Student: The target is a ribosomal subunit interface protein from Bacteroidota, possibly just one domain of it, and the binder is an antibody Fv.

Target sequence: MKVNIQSVGFTAQSRLLEFVEQKVGKLQKFEDRIEGAEVYLKLESGQEERKVAEIKLLVSGEDLFASKQANSFEEATDGATEALRRQLLKRKGKLND

Starting Fv: VH: DVQLQESGPSLVKPSQTLSLTCSVTGDSSTISMWSWIRKFPGNRLEYMGYVFDDGYATYNPSLKSRISITRDTSKNQYYLDLNSVTTEDTATYYCANGSLRYWGQGTLVTVSA VL: DIVLTQSPATLSVTPGNSVSLSCRASQSIGTELHWYQQKSHESPRLLIKYASKRVSGIPSRFRGRGRGTRFRLSINSVETEDFGMYFCQQSKIMLPTFGGGTKLEIK

Predicted structure:
């Protein structure tokens, strides 16, 4: 699965990019029709939980989206990825009905 | 399938706040991002902004000081507030999902004294 | 911000003939370009997603192609129900943006 990462308001270090690619890439074990992912890492102004991960999964039937705000991009990516995992499982359950 | 429907006033006076509701029915369990779009006279489309079910929203910079997009996921309703309207805000307003696959029917809002 | 430029602004065609509509992006968007049809008094209808993937229920006379910055929508043997507005939309960079549209009208 191809994972494209865009950072807004900061320059992401390679260690972060590698974490995001690996974490998001694992979603493919839940759905083989994922064509790719777009990840938007955003640094918002504010006090707390200002690091945002917005993730779009490119799936042939319907694009799936999730976001999470957190104190680190790694935590935000984990949360958004978990939300997408749940959506993929719900989608798969409907297709098997 | 999912169905979206906009509701709210069709006429708003200048300087007031335009408030619209998007009501979602059908199966939205795999949709977590919702959009507002408007079409001006002359067929120009403008993407206004979006909100995720967790409440995180992003707005078009041209509207940023006047726009608020919120949600009540327990009611499957999504809200647009546009403050300090002028006649230039006259448009047909649509709600849609994040991928812009599913659209409401649209509601014409006229801003006039 | 990604600007999408559609041409021509208006395209006049006799039913039965074929047409091609253009959308150009100000920077590369890969294949993240989508085509919509909008008829009078209707909501936009998604025709083609990801440059070339026809949505279920869309007639095969509609075909999309392109990648990078140059995209085209072809309509083979235009039918009377095809007249209306056509918009391109990019999803590479949030927020999504739309082209200015091409009006397809009867000649």
């Amino acid at each position: 699965m191809k994972v494209n990462i865009q950072s807004v308001g900061f320059t992401a270090q390679s260690r972060l990019l590698e974490f995001v690619e690996q974490k998001v890439g694992k979603l493919q074990k839940f759905e083989d029709r994922i064509e790719g992912a777009e990840v938007y890492l955003k640094l918002e102004s504010g006090q707390e939980e200002r690091k945002v991960a917005e993730i779009k999964l490119l799936v042939s039937g319907e694009d799936l989206f999730a976001s999470k705000q957190a104190n680190s991009f790694e935590e935000a990516t984990d949360g958004a990825t978990e939300a997408l995992r749940r959506q993929l499982l719900k989608r798969k359950g409907k297709l098997n009905d | 399938d999912v169905q979206l429907q906009e509701s709210g006033p069709s006429l708003v006076k200048p300087s007031q706040t335009l408030s619209l509701t998007c009501s979602v029915t059908g199966d939205s369990s795999t949709i977590s991002m919702w959009s507002w779009i408007r079409k001006f006279p002359g067929n120009r489309l403008e993407y206004m902004g979006y909100v995720f079910d967790d409440g995180y929203a992003t707005y078009n910079p041209s509207l940023k000081s006047r726009i608020s997009i919120t949600r009540d996921t327990s009611k499957n309703q999504y809200y647009l507030d546009l403050n300090s309207v002028t006649t230039e805000d006259t448009a047909t307003y649509y709600c849609a999902n994040g991928s812009l696959r599913y659209w409401g029917q649209g509601t014409l809002v006229t801003v006039s004294a | 911000d990604i600007v999408l430029t559609q041409s021509p602004a208006t395209l006049s065609v006799t039913p039965g003939n074929s047409v091609s509509l253009s959308c150009r992006a100000s920077q590369s968007i890969g294949t993240e370009l989508h085509w919509y049809q909008q008829k009078s008094h209707e909501s936009p209808r998604l025709l083609i997603k990801y440059a070339s993937k026809r949505v279920s229920g869309i007639p095969s006379r509609f075909r999309g192609r392109g990648r990078g910055t140059r995209f085209r929508l072809s309509i083979n043997s235009v039918e009377t129900e095809d007249f209306g507005m056509y918009f391109c939309q990019q999803s590479k960079i949030m927020l999504p943006t739309f082209g200015g549209g091409t009006k397809l009208e009867i000649k």

Where does the antibody sit?

Tutor: It lies across a face of strands carrying target Y40, E54, K56, F65 and S67, and reaches neighbouring loops and a helix bearing Q87, R91 and K94. Numbering runs sequentially along each chain, and antibody residues are marked heavy or light. Every structure and outcome here is a computational prediction, with nothing measured.

Student: What does heavy D54→E do in CDR-H2?

Tutor: The modelled interaction gets stronger, and this becomes the best design so far. Glutamate keeps the negative charge and adds one methylene. Both side chains hydrogen-bond to target S67, so the contacts don't explain the gain.

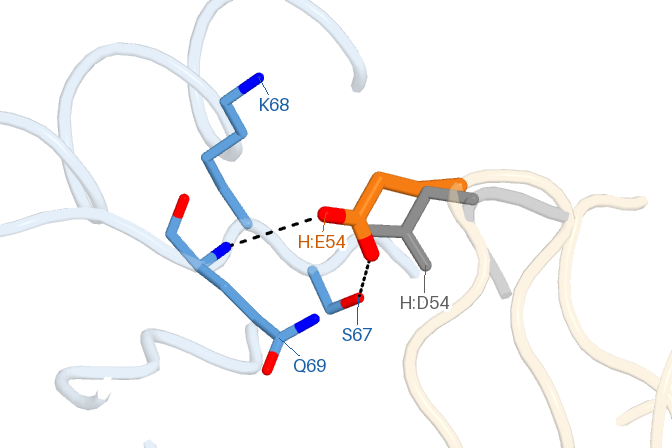
Heavy D54→E near target S67, K68 and Q69, with the old side chain gray, the new one orange and target residues blue. In every panel, a dashed line is a polar contact in that particular model; the text goes by what most predictions agree on, which may be fewer bonds.

Student: And heavy Y56→R, in the same loop?

Tutor: That weakens the modelled interaction, so tyrosine stays. It hydrogen-bonds to target E44 and lies against E44, V52, E54 and Q69. Arginine forms a salt bridge with E44 and hydrogen bonds to S67 and Q69, but packs only against V52 and Q69. The ring's broad coverage seems worth more than the added polar contacts.

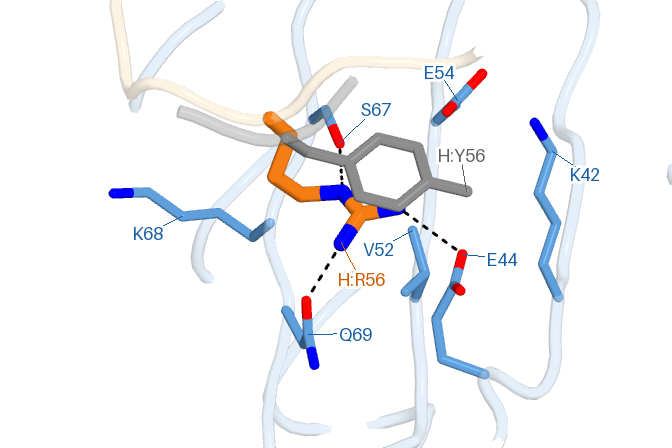
Heavy Y56→R among target E44, V52, E54, S67 and Q69.

Student: What about heavy Y56→H together with light Y50→F, K53→H and S91→L?

Tutor: The modelled interaction is weaker, and none is kept. Heavy H56 hydrogen-bonds to target E54 but loses E44 and Q69. In CDR-L2, light F50 lacks the hydroxyl that bonded to target D63, and light H53 gives up a salt bridge with E35. Light L91 retains its backbone bond to target K56, while light E32 loses its salt bridge there. Light M94 gains contacts, but the polar losses may outweigh them.

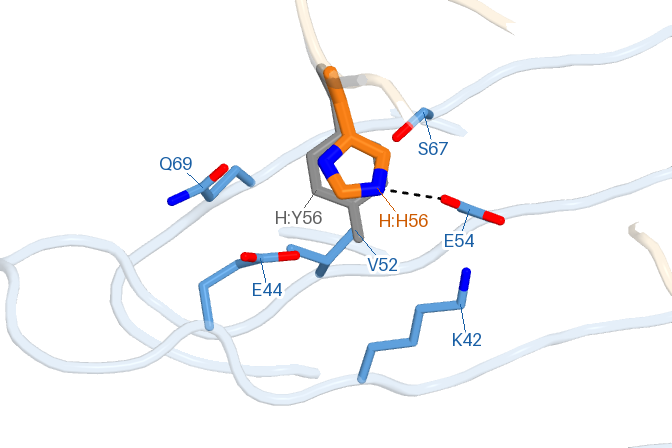
Heavy Y56→H beside target E44, V52, E54 and Q69.

Student: How does heavy N97→F fare in CDR-H3?

Tutor: The modelled interaction stays about the same, and asparagine remains. It hydrogen-bonds to target E62, whereas phenylalanine finds no lasting partner. That bond probably contributes little.

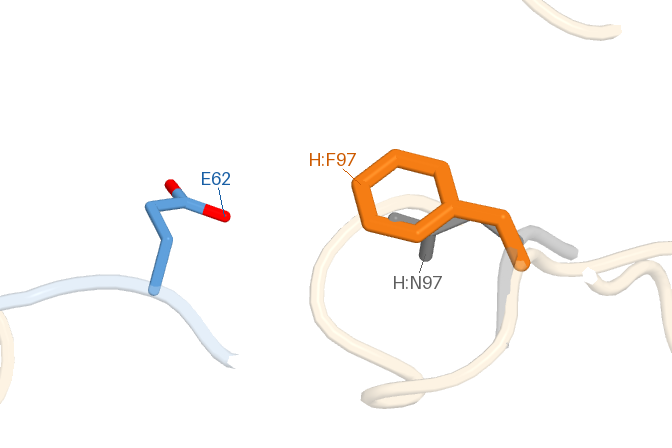
Heavy N97→F near target E62.

Student: Suppose we combine heavy F52→Y, Y56→R and S99→L with light Y50→L?

Tutor: The modelled interaction becomes much weaker, and the variant is dropped. The antibody shifts to a different pose. Heavy Y52 and R56 leave the strands for a patch around target F19, K23 and D78. Heavy L99 rests against target E82 and R86, and light L50 loses L58 and D63. With the whole interface rearranged, no single mutation can be blamed.

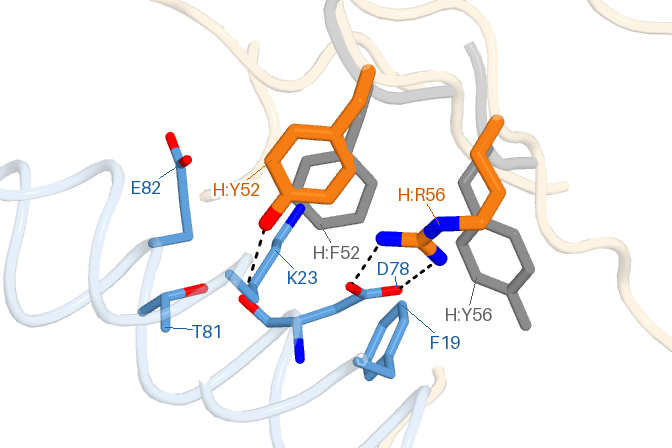
Heavy Y56→R and F52→Y near target F19, K23 and D78, with the old binder laid onto the new pose.

Student: What happens with light E32→D in CDR-L1?

Tutor: There is little change in the modelled interaction, so glutamate stays. It forms a salt bridge with target K56 but also sits near the like charge of E38. The shorter aspartate engages neither steadily, so perhaps an attraction and a repulsion disappear together.

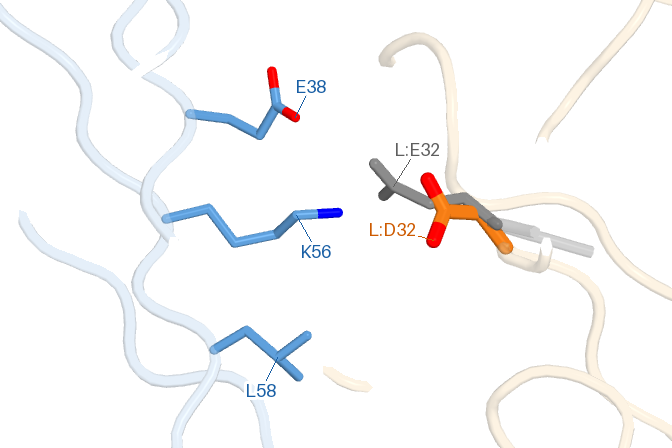
Light E32→D near target E38, K56 and L58.

Student: And heavy S29→D, Y50→L, F52→Y and Y102→L together?

Tutor: The modelled interaction gets far weaker, with no reliable placement of the antibody, so all are discarded. Heavy S29 normally hydrogen-bonds to target K94, heavy Y50 to K42 and E54, and heavy F52 covers the strands, while heavy Y102 only grazes E62. Leucine cannot make the side-chain bonds of heavy Y50, which is one possible cause.

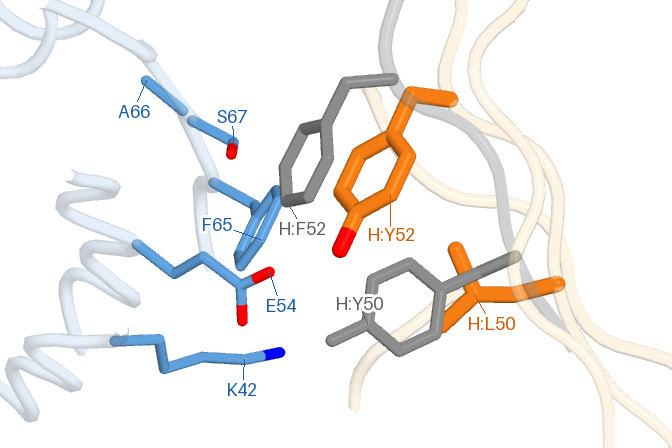
Heavy F52→Y and Y50→L with target K42, E54, F65 and S67.

Student: What does heavy F52→Y do alone?

Tutor: It strengthens the modelled interaction and gives a new best design so far, alongside heavy E54. The ring still lies against target E54, F65, A66 and S67, and the residue now hydrogen-bonds to E54. Heavy S99 and light M94 also gain packing against target F65. Adding a hydroxyl without sacrificing the ring probably explains the benefit, which the two earlier combinations concealed.

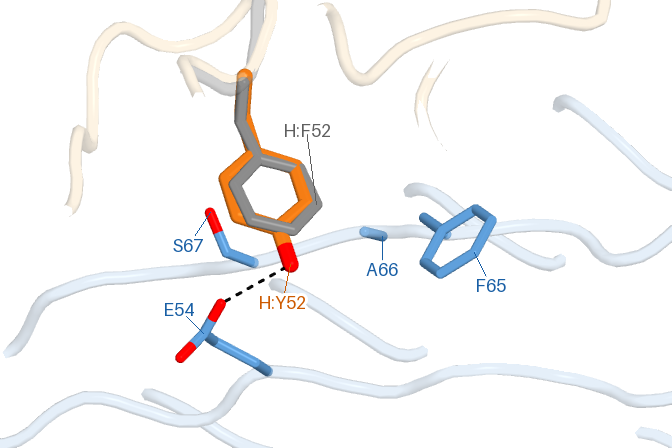
Heavy F52→Y against target E54, F65, A66 and S67.

Student: How about heavy G98→Y in CDR-H3?

Tutor: The result is a much weaker modelled interaction and no trustworthy pose, so glycine stays. It only brushes target F65, but slight contact need not mean spare room. Tyrosine may crowd the interface, or the loop may need a backbone shape that glycine adopts more easily.

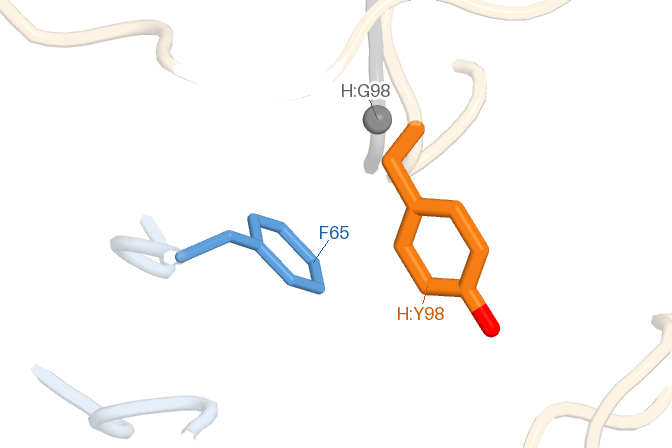
Heavy G98→Y near target F65, with the variant laid onto the earlier design's pose.

Student: And light I93→E in CDR-L3?

Tutor: The modelled interaction is essentially unchanged, and isoleucine is retained. It skims target Q6 and Y40, while glutamate skims only Y40. Neighbouring light K92 loses a backbone bond to target Q6 at no evident cost. This looks like a tolerant position at the rim.

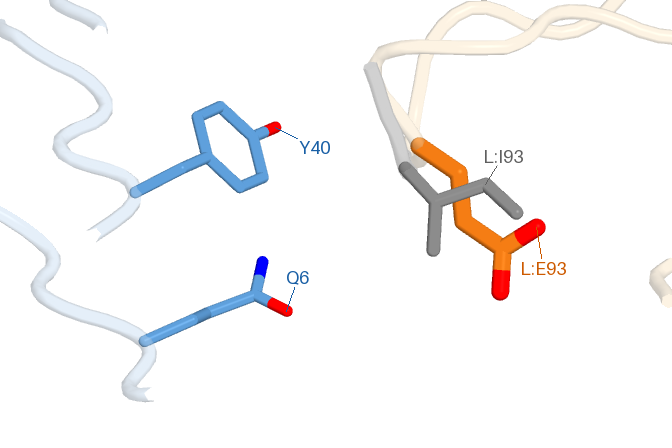
Light I93→E near target Q6 and Y40.

Student: What comes of heavy Y52→L, G98→S and R101→Y with light I93→V?

Tutor: They make the modelled interaction far weaker and leave the pose uncertain, so none carries forward. Leucine removes both the ring and the hydroxyl of heavy Y52, which engage target E54 and its neighbours. The other three positions make only glancing contacts, though serine could disturb the loop at heavy 98. These effects can't be separated.

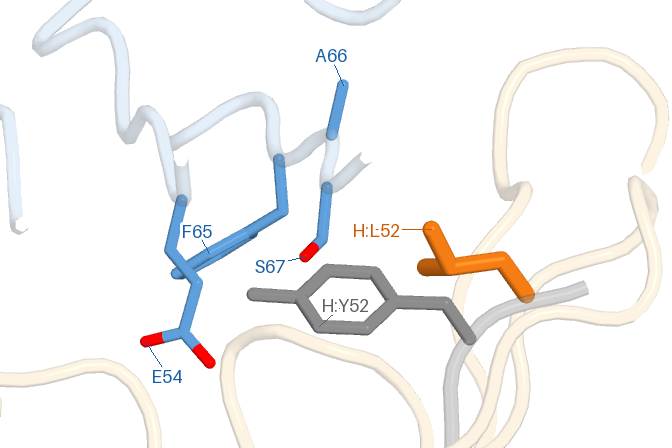
Heavy Y52→L with target E54, F65, A66 and S67.

Student: And heavy Y56→F with light E32→D, S91→A and M94→F?

Tutor: Here the modelled interaction weakens sharply, no convincing pose emerges, and the set is rejected. Phenylalanine lacks the hydroxyl of heavy Y56, which by now bonds to target K42 as well as E44. Light M94 fits against target Y40, E54 and F65, where a rigid ring may be awkward. Light S91 binds target K56 through its backbone, which alanine could also do, and light E32→D made little difference earlier. Heavy F56 and light F94 are therefore plausible suspects, though neither is isolated.

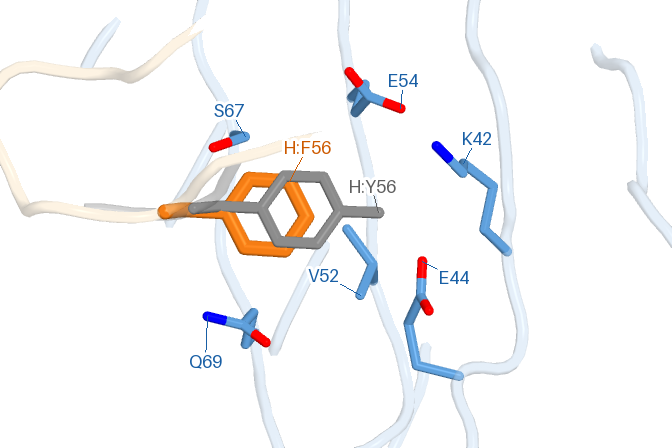
Heavy Y56→F near target K42, E44, V52 and E54, with the variant laid onto the earlier design's pose.

Student: What does heavy Y52→G do?

Tutor: The modelled interaction is far weaker, with no dependable pose, so tyrosine stays. Glycine leaves no side chain to bond with target E54 or cover F65, A66 and S67, and it may loosen the loop. Since this is a lone mutation, it is good evidence that the position anchors the interface.

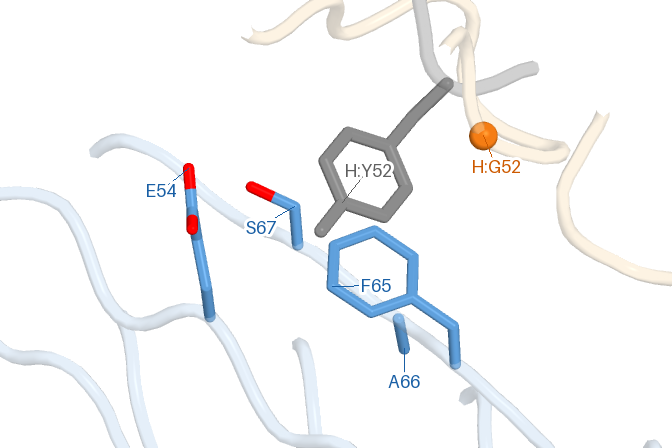
Heavy Y52→G with target E54, F65, A66 and S67.

Student: And heavy E54→D, back to the starting residue?

Tutor: Going back makes the modelled interaction weaker, so glutamate is kept. This agrees with the first variant, now with heavy Y52 present. Both acids again hydrogen-bond to target S67, leaving the preference unexplained.

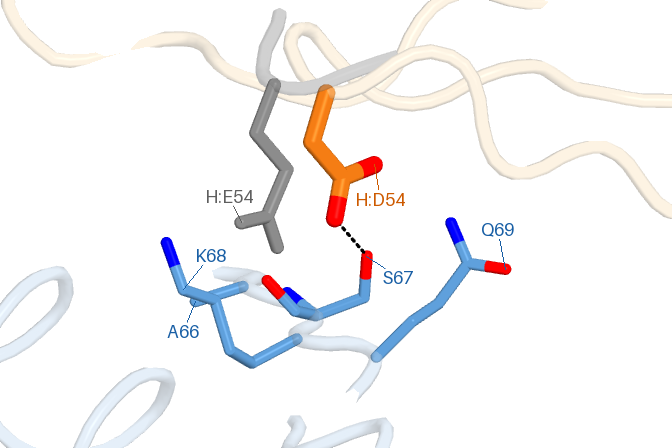
Heavy E54→D near target A66, S67 and K68.

Student: What about heavy T30→A, S32→G and Y50→F with light K49→L?

Tutor: The modelled interaction gets much weaker and the antibody has no clear placement, so these are set aside. In CDR-H1, heavy T30 rests against target K90 and R91, and heavy S32 bonds to Q87 and the backbone of F65. Heavy Y50 bonds to target E54, and light K49, a framework residue, to the backbone of G61. Every replacement strips away a polar group, so the losses may add up.

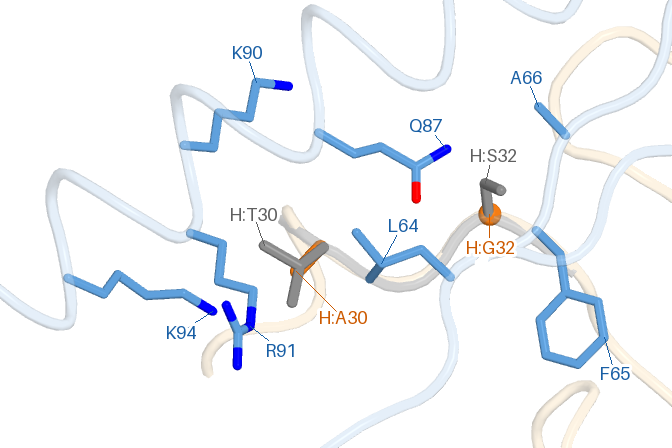
Heavy T30→A and S32→G near target F65, Q87, K90 and R91, with the variant laid onto the earlier design's pose.

Student: How do heavy E54→N and T58→S fare with light E32→Q and I93→Q?

Tutor: The modelled interaction gets stronger, and all four enter the best design so far. Heavy N54 bonds to both the side chain and the backbone of target S67. Light Q32 trades the salt bridge for hydrogen bonds to target E38 and K56, and packs against E38. An amide can donate and accept hydrogen bonds, which may suit those oppositely charged neighbours. Heavy S58 keeps threonine's bond to target K42, and light Q93 only skims Y40. Heavy N54 and light Q32 look the likeliest contributors, but the credit belongs to the group.

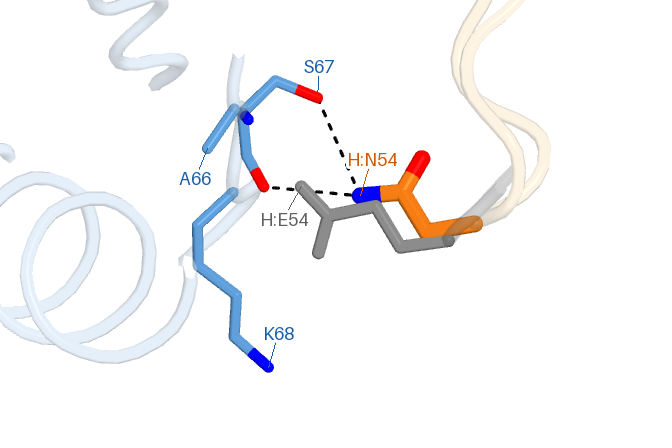
Heavy E54→N near target A66, S67 and K68.

Student: And heavy Y56→E?

Tutor: It gives a weaker modelled interaction, and tyrosine remains. Glutamate abandons target K42, E44, V52 and E54, instead contacting S67, K68 and the backbone of Q69. Heavy N54 also loses a bond to target S67. As with arginine, new polar contacts apparently fail to replace the ring, and the target's nearby glutamates may repel the added acid.

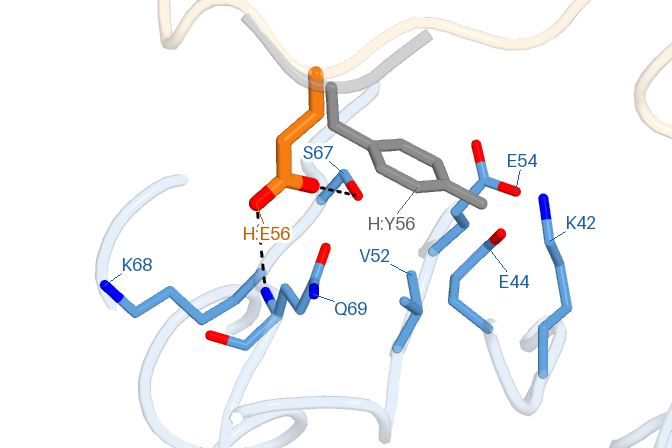
Heavy Y56→E among target K42, E44, E54, S67, K68 and Q69.

Student: Which design is best overall?

Tutor: The one carrying heavy F52→Y, D54→N and T58→S with light E32→Q and I93→Q. Its modelled interaction is far stronger than the starting design's, and its interface is predicted with confidence.

Final Fv: VH: DVQLQESGPSLVKPSQTLSLTCSVTGDSSTISMWSWIRKFPGNRLEYMGYVYDNGYASYNPSLKSRISITRDTSKNQYYLDLNSVTTEDTATYYCANGSLRYWGQGTLVTVSA VL: DIVLTQSPATLSVTPGNSVSLSCRASQSIGTQLHWYQQKSHESPRLLIKYASKRVSGIPSRFRGRGRGTRFRLSINSVETEDFGMYFCQQSKQMLPTFGGGTKLEIK

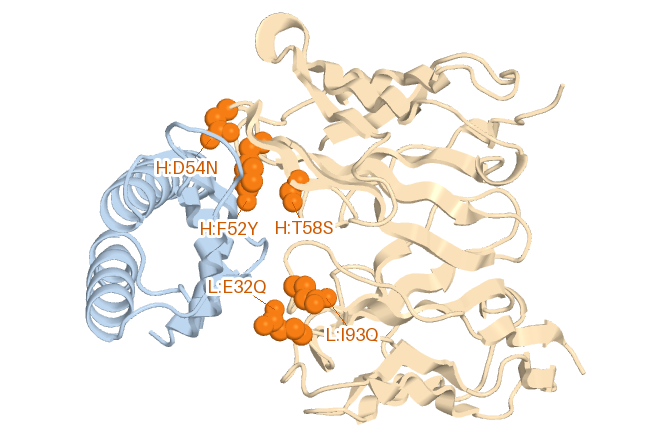
The whole final complex, with the target pale blue, the binder pale orange and side chains that differ from the start as orange spheres.

Student: So what does this target want from a binder?

Tutor: The predictions favor tyrosines at heavy 52 and 56, laying rings across the strands while hydrogen-bonding to target E54, K42 and E44. They also favor keeping glycine at heavy 98. Amides at heavy 54 and light 32 appear to suit target S67 and the E38 and K56 pair, although that evidence comes from a combined variant.

Around this core, the predictions support retaining heavy S32 and Y50, light K49, Y50 and K53 for polar contacts, and light M94 for packing, though these change only in groups. Heavy 97 and light 93 look more forgiving. The things to avoid are a charged residue at heavy 56, loss of the ring at heavy 52, bulk at heavy 98, and removing several hydrogen-bonding groups at once.